# Changing a nanobody against a nitrate reductase, one candidate at a time

The target is nitrate reductase from Halomonadaceae; the sequence may be a single domain of it.

Target sequence: MFHDPENRILAWLHADPVRCEALELAERLGLADWCLAAGFVRNLVWDRLHGYAHSTPLNDIDLVYFDPDDDSESRDRDLEGYLNSVSRLPWSVKNQARMHERNGDAPYRSTSDAMTYWVERETAVGVRLDGREACRWCLPSA

Starting nanobody, numbered sequentially along the chain: QVQLVESGGGLVQPGRSLRLSCAASGYNIRGRILAWYRQAPGKQRELVASILNEGMIDYADSVKGRFTISRDNGKNTVYLQMNSLKPEDTAVYYCNVGYGEYWGQGTQVTVSS

Nothing here was measured: the structures are models, and each effect on binding is a computational call based on how a structure prediction model scored the interface.

1. The first candidate carried E101N, in the nanobody's third binding loop (CDR3). In the template, here the starting design, binder Glu101 only grazed the target's Ser74. With E101N applied, binding to the target is predicted to be reduced, so the template stayed as it was. The model did not settle on a reliable placement for Asn101, so its contacts can't be read. One possible reason is charge: asparagine is neutral, and the target has arginines near this spot.

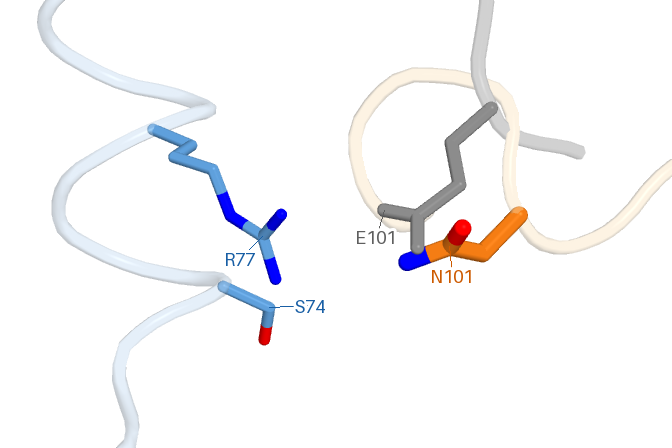
Close-up of E101N near the target's Ser74 and Arg77, with the old side chain in gray, the new one in orange and the target's residues in blue. The close-ups each come from a single predicted structure, whose polar contacts are dashed; the text goes by what most predictions agree on, which may be fewer bonds.

2. Next came G55R, in the second binding loop (CDR2). Binder Gly55 has no side chain to offer, and it made no lasting contact with the target. For the G55R variant, predicted binding was stronger than the template's, and Arg55 was carried forward. In the model, the new arginine formed a salt bridge with the target's Glu27 and lay against the target's Arg28. The likely gain is the pairing of opposite charges with Glu27, which seems to outweigh having another arginine nearby.

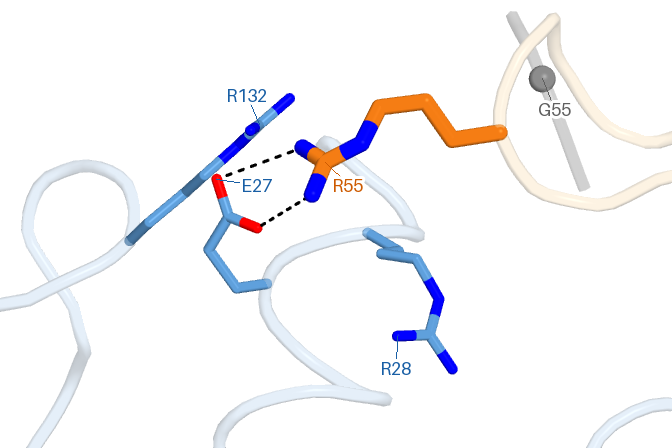
Close-up of G55R with the target's Glu27, Arg28 and Arg132, the old binder laid onto the new pose.

3. R32H changed a residue in the first binding loop (CDR1). Binder Arg32 held salt bridges with the target's Asp70 and Asp78, hydrogen-bonded to Ser72 and Ser74, and rested on Arg75 despite the like charge. The variant was predicted to bind less strongly than the template, which was kept. His32 still touched Ser74 and Arg75 and hydrogen-bonded to Asp78, but both salt bridges were gone. Histidine is shorter than arginine and mostly uncharged at neutral pH, which probably makes it a poorer partner for two aspartates.

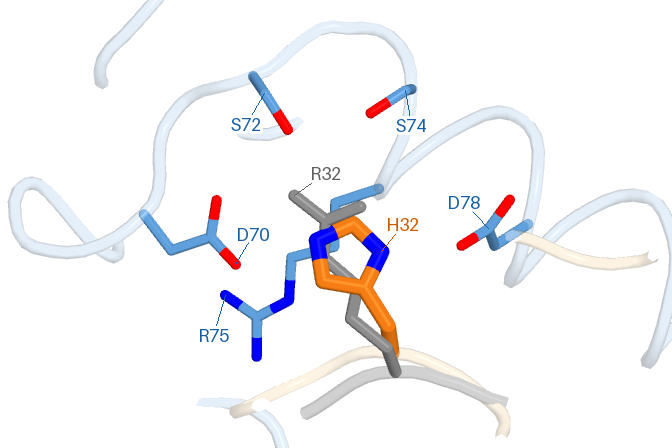
Close-up of R32H with the target's Asp70, Ser72, Ser74, Arg75 and Asp78.

4. I57V trimmed a CDR2 side chain slightly. Binder Ile57 came near the target's Tyr82 without much contact. Set against the template, the predicted affinity of the I57V variant came out about even, and the change was not carried forward. Val57 had no lasting contact with the target. Both residues are greasy and similar in size, and there was little interaction here to lose.

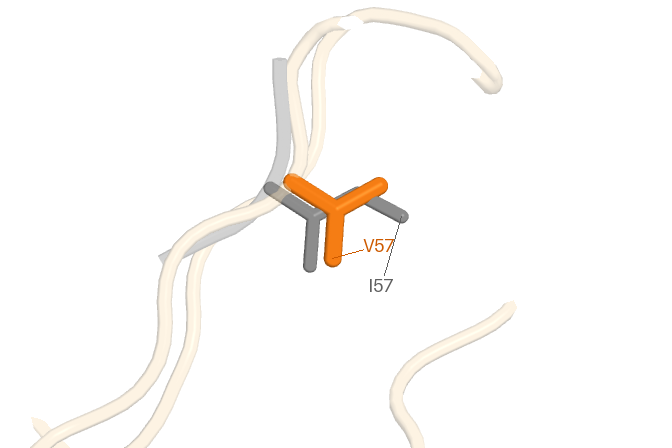
Close-up of I57V, where no target residue is close enough to be drawn.

5. This candidate combined G31D in CDR1 with L52S in CDR2. Binder Gly31 sat at the edge of the target's Arg75, while binder Leu52 nestled against the target's Leu29 and Leu79. Together, G31D + L52S seemed to hurt predicted binding badly, and the template stayed. Neither new residue could be placed with any certainty. Swapping a greasy leucine for a small, polar serine beside two target leucines is a plausible cause, but the pair was tested only together, so the blame can't be divided.

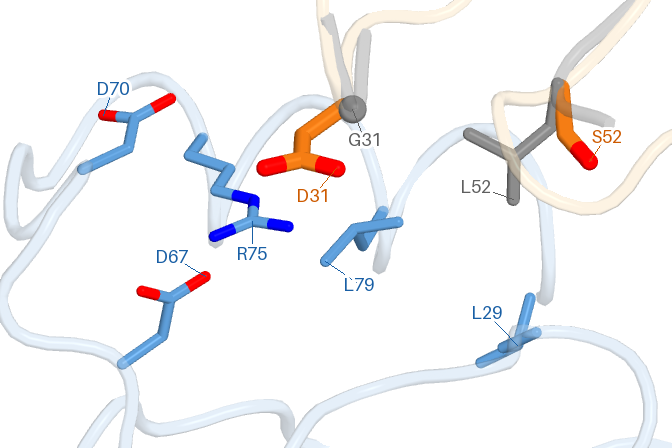
Close-up of L52S + G31D with the target's Leu29, Asp67, Asp70, Arg75 and Leu79, the variant laid onto the template's pose.

6. R32W returned to CDR1, where the template's Arg32 bridged the target's Asp70 and Asp78 and hydrogen-bonded to Ser72 and Ser74. With R32W applied, binding is predicted to be greatly reduced, and Arg32 was retained. The model gave no dependable position for Trp32. Tryptophan is large and aromatic but carries no charge, so it can't replace arginine's salt bridges to the acidic residues here.

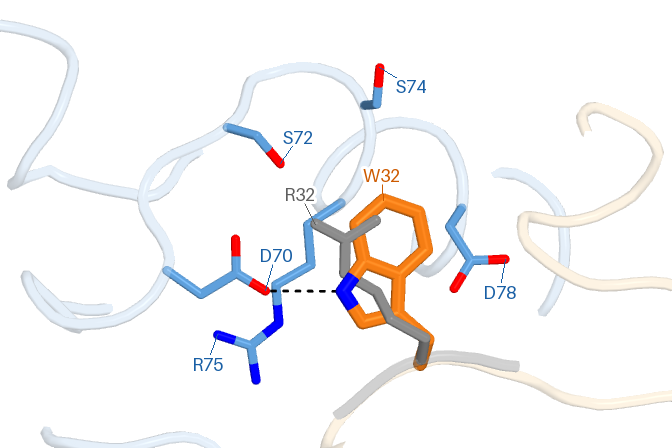
Close-up of R32W with the target's Asp70, Ser72, Ser74, Arg75 and Asp78.

7. S50W put a very large side chain where CDR2 had a very small one. Binder Ser50 made only slight contact with the target's Tyr82. For the S50W variant, predicted binding was far weaker than the template's, and the change was dropped. Trp50 had no trustworthy placement, so there are no new contacts to interpret. Size is the simplest explanation: there may be no room for tryptophan so near the target's Tyr82.

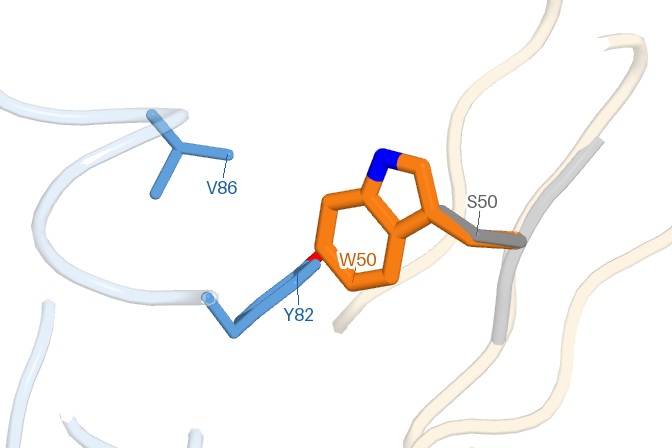
Close-up of S50W with the target's Tyr82 and Val86, the variant laid onto the template's pose.

8. I33V + R55Y paired a small trim in CDR1 with a larger swap in CDR2. Binder Ile33 lay against the target's Asp78 and Tyr82; binder Arg55 held its salt bridge with Glu27 and covered Arg28. The variant was predicted to bind less strongly than the template, so neither change was kept. Val33 still lay against Asp78 and Tyr82, and its backbone hydrogen-bonded to Asp78. Tyr55 merely brushed Arg28, and the salt bridge was gone. That points toward the lost charge at position 55, though this pair alone can't prove it.

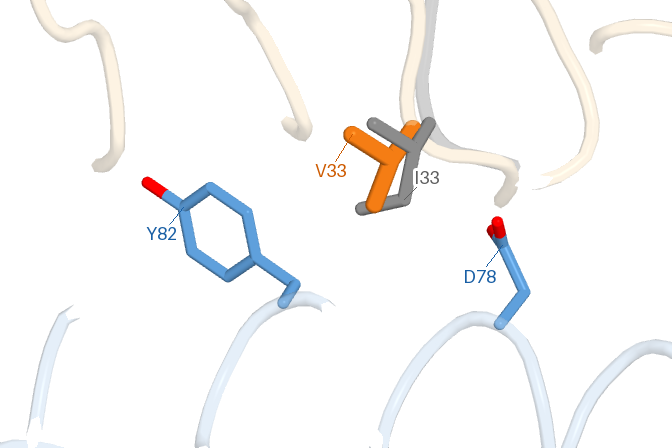
Close-up of I33V with the target's Asp78 and Tyr82.

9. R30S removed a positive charge from CDR1. Binder Arg30 was near the target's Asp70 but had little contact with it. Set against the template, the R30S variant's predicted affinity came out about level, and Arg30 stayed. Ser30 had the same faint contact with Asp70. The arginine was apparently not using its charge here, perhaps because Arg32 already paired with that aspartate.

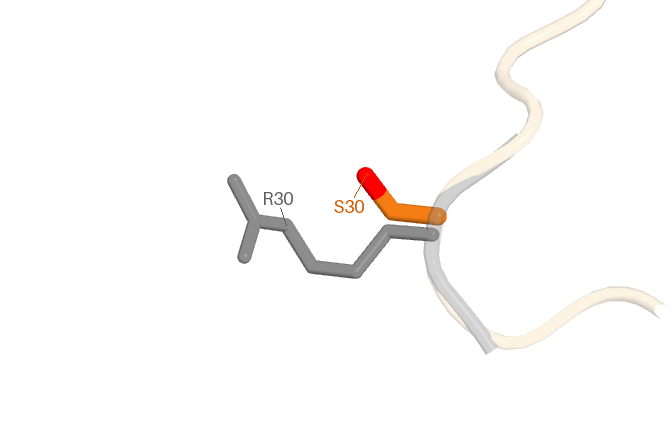
Close-up of R30S, where no target residue is close enough to be drawn.

10. L52Y + M56V changed two CDR2 residues that already faced the target. Binder Leu52 lay against Leu29 and Leu79, and binder Met56 against Arg28 and Tyr82. The L52Y + M56V pair seemed to help predicted binding, and both changes joined Arg55 in the template. Tyr52 and Val56 touched the same target residues as their predecessors. Elsewhere, binder Arg32 gained contact with Asp78 but lost its hydrogen bond to Ser74, and binder Asp58 lost one to Tyr82. These contacts don't explain the gain, nor do they show which change produced it.

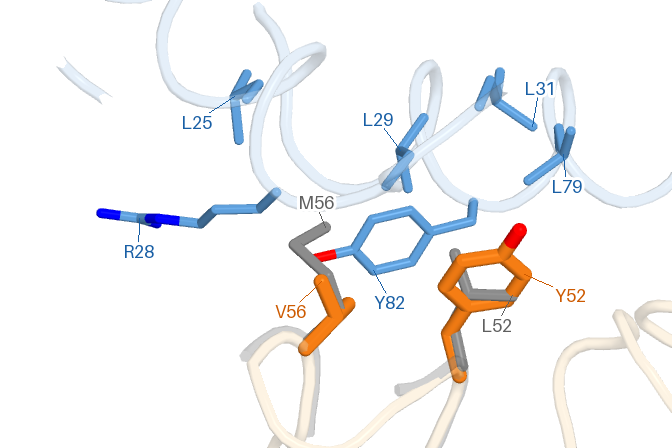
Close-up of M56V + L52Y with the target's Leu25, Arg28, Leu29, Leu31, Leu79 and Tyr82.

11. I33Y + R55Q revisited two positions. Binder Ile33 touched Asp78 and Tyr82, with a backbone hydrogen bond to Asp78, while binder Arg55 bridged Glu27 and lay over Arg28. With both changes applied, binding is predicted to be greatly reduced, and the template was unchanged. Tyr33 kept the backbone hydrogen bond and its contact with Tyr82, but no longer lay against Asp78. Gln55 only skimmed Arg28. Glutamine is polar but neutral, so losing the salt bridge probably contributed; the share due to Tyr33 is unknown.

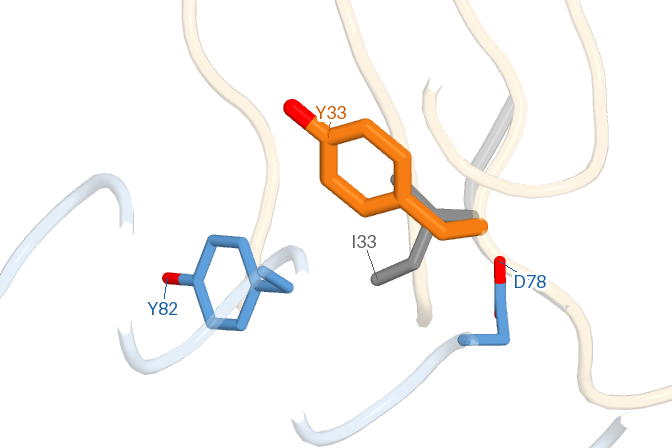
Close-up of I33Y with the target's Asp78 and Tyr82.

12. E54S took a negative charge out of CDR2. Binder Glu54 had no steady contact with the target. For the E54S variant, predicted binding was on par with the template's, and the change was not carried forward. Ser54 made no steady contact either. This side chain appears to sit outside the working interface, so its charge matters little.

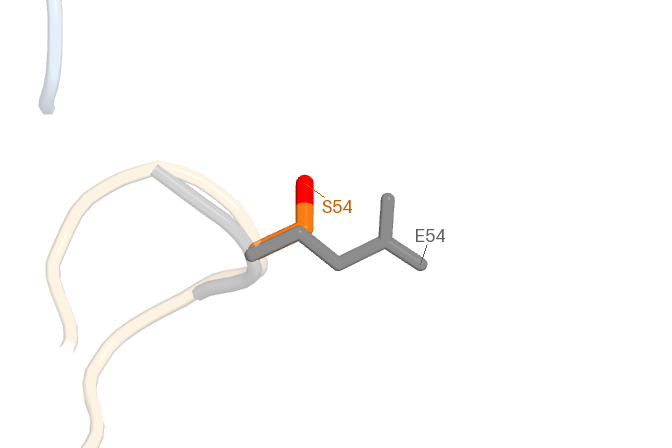
Close-up of E54S, where no target residue is close enough to be drawn.

13. G100P replaced the most flexible amino acid with the most rigid, in CDR3. Binder Gly100 had no lasting contact with the target. The variant was predicted to bind more strongly than the template, and Pro100 was carried forward. Pro100 itself just reached Ser74. Around it, binder Tyr99 moved from Gly81 and Tyr82 to Ser74, Val56 gained contact with Leu29, and Asp58 regained a hydrogen bond to Tyr82. A stiffer loop may hold Tyr99 in a better place, but that is an inference.

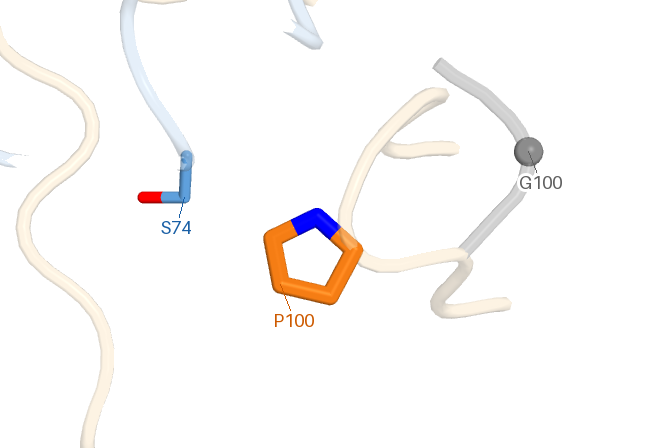
Close-up of G100P with the target's Ser74, the old binder laid onto the new pose.

14. R55G restored glycine at position 55, leaving the rest of the template intact. Binder Arg55 was still paired with the target's Glu27 and resting on Arg28. Set against the template, the R55G variant's predicted affinity came out far behind, and Arg55 stayed. Gly55 scarcely met Arg28, and nearby binder Asn53 lost its side-chain hydrogen bond to the backbone of Leu29. As the only change made, this isolates the arginine's value; the lost salt bridge is the likeliest reason.

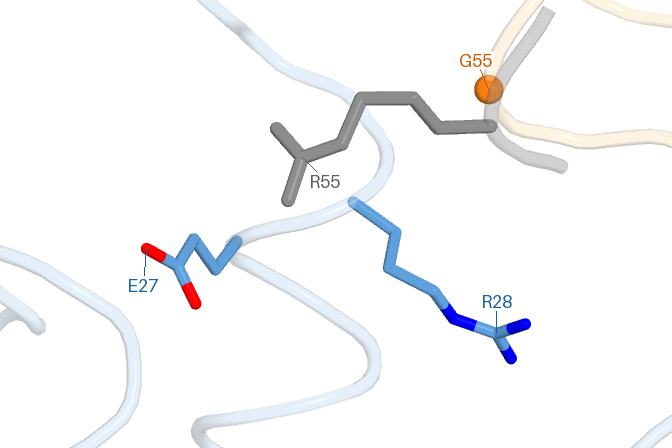
Close-up of R55G with the target's Glu27 and Arg28.

15. Y99I exchanged an aromatic CDR3 side chain for a greasy, branched one. Binder Tyr99 lay against the target's Ser74, Arg77 and Asp78. The Y99I change seemed to hurt predicted binding, and Tyr99 was kept. Ile99 touched the same three residues, though small shifts occurred elsewhere, including the loss of Asn53's hydrogen bond to Leu29. The contact list alone doesn't settle the matter, but isoleucine lacks tyrosine's aromatic ring and hydroxyl, both useful beside polar and charged neighbors.

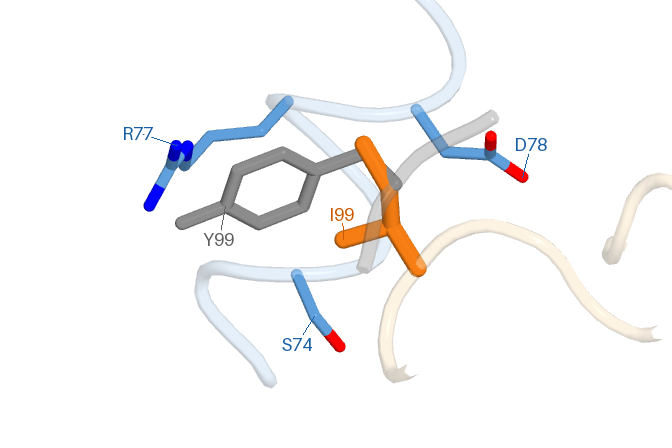
Close-up of Y99I with the target's Ser74, Arg77 and Asp78.

16. S50V + R55K made two CDR2 changes. Binder Ser50 only grazed Tyr82, while binder Arg55 held Glu27 and covered Arg28. With S50V + R55K applied, binding is predicted to be greatly reduced, and the template stayed. The whole nanobody shifted on the target: neither Val50 nor Lys55 had steady contact, and binder Ile33 lost its hold on Asp78. Lysine keeps the positive charge, so charge alone does not seem to be enough at 55, although Val50 may share the blame.

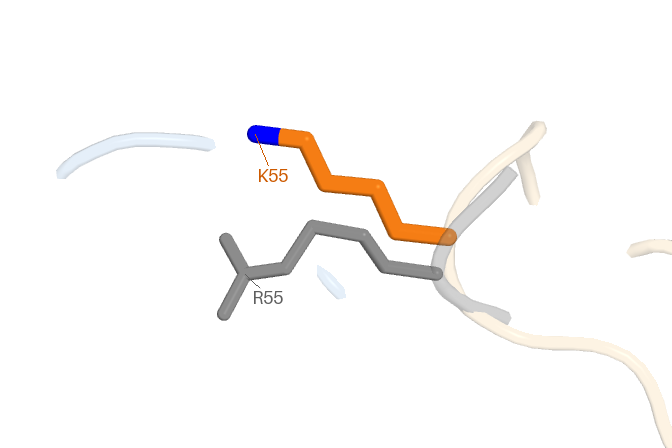
Close-up of R55K, the old binder laid onto the new pose, with no target residue close enough to be drawn.

17. I33R + Y99P altered CDR1 and CDR3 together. Binder Ile33 touched Asp78, Leu79 and Tyr82 and made its backbone hydrogen bond to Asp78; binder Tyr99 covered Ser74, Arg77 and Asp78. For this variant, predicted binding was far weaker than the template's, and neither change was kept. Neither new residue could be placed reliably. Arg33 puts charge where a greasy side chain had been, and Pro99 gives up an aromatic ring; either or both could be responsible.

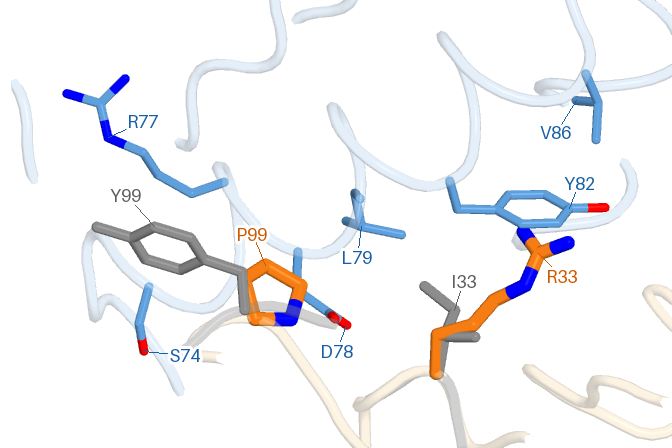
Close-up of I33R + Y99P with the target's Ser74, Arg77, Asp78, Leu79, Tyr82 and Val86, the variant laid onto the template's pose.

18. G98L + P100G changed two CDR3 positions, the second returning to the original glycine. Binder Gly98 skirted Asp78, and binder Pro100 skirted Ser74. The variant was predicted to bind much less strongly than the template, which remained in place. Neither Leu98 nor Gly100 kept steady contact, and binder Ile33 lost both its backbone hydrogen bond to Asp78 and its packing there. Leucine's bulk may have disturbed the loop, but losing Pro100 could also have contributed.

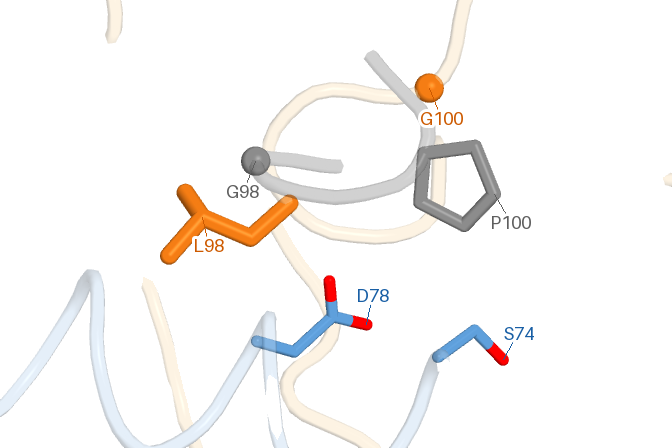
Close-up of G98L + P100G with the target's Ser74 and Asp78.

The best design overall is therefore the template left after the last candidate, carrying G55R, L52Y, M56V and G100P. Its predicted binding is far stronger than the starting nanobody's.

Final design: QVQLVESGGGLVQPGRSLRLSCAASGYNIRGRILAWYRQAPGKQRELVASIYNERVIDYADSVKGRFTISRDNGKNTVYLQMNSLKPEDTAVYYCNVGYPEYWGQGTQVTVSS

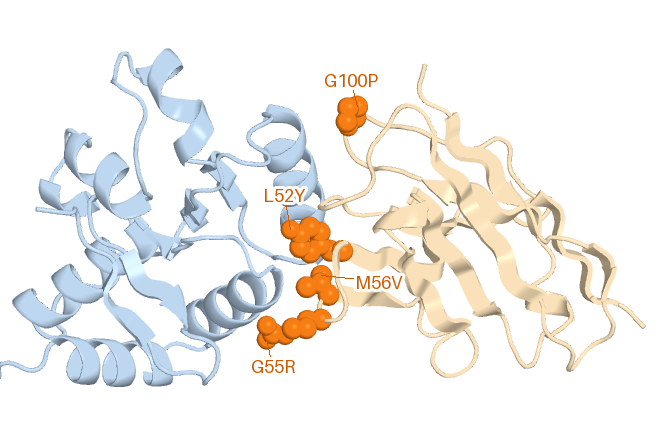
The whole final complex, with the target in pale blue, the binder in pale orange, and the side chains that differ from the start shown as orange spheres.

What does this target want from a binder? The predictions favor arginine at two positions. Arg32 serves the acidic and polar patch of Asp70, Ser72 and Asp78, where histidine was worse and tryptophan far worse. Arg55 pairs with Glu27: glycine was far worse on its own, and tyrosine, glutamine and lysine all appeared in losing pairs.

Between these anchors, the predictions favor side chains that cover Leu29, Leu79 and Tyr82. Tyr52 and Val56 do this in the final design, though their separate contributions are unknown. Ile33 also fits, and its replacements fared poorly, but always alongside another change. In CDR3, an aromatic Tyr99 is preferred to isoleucine, with Pro100 beside it.

The things to avoid are a bulky tryptophan at position 50, a neutral substitute for either key arginine and, more tentatively, serine at 52 or leucine at 98. Replacing Glu101 with asparagine also looks unhelpful. Positions 30, 54 and 57 tolerated the single changes tried, so they seem better suited to tuning other properties than to improving predicted binding.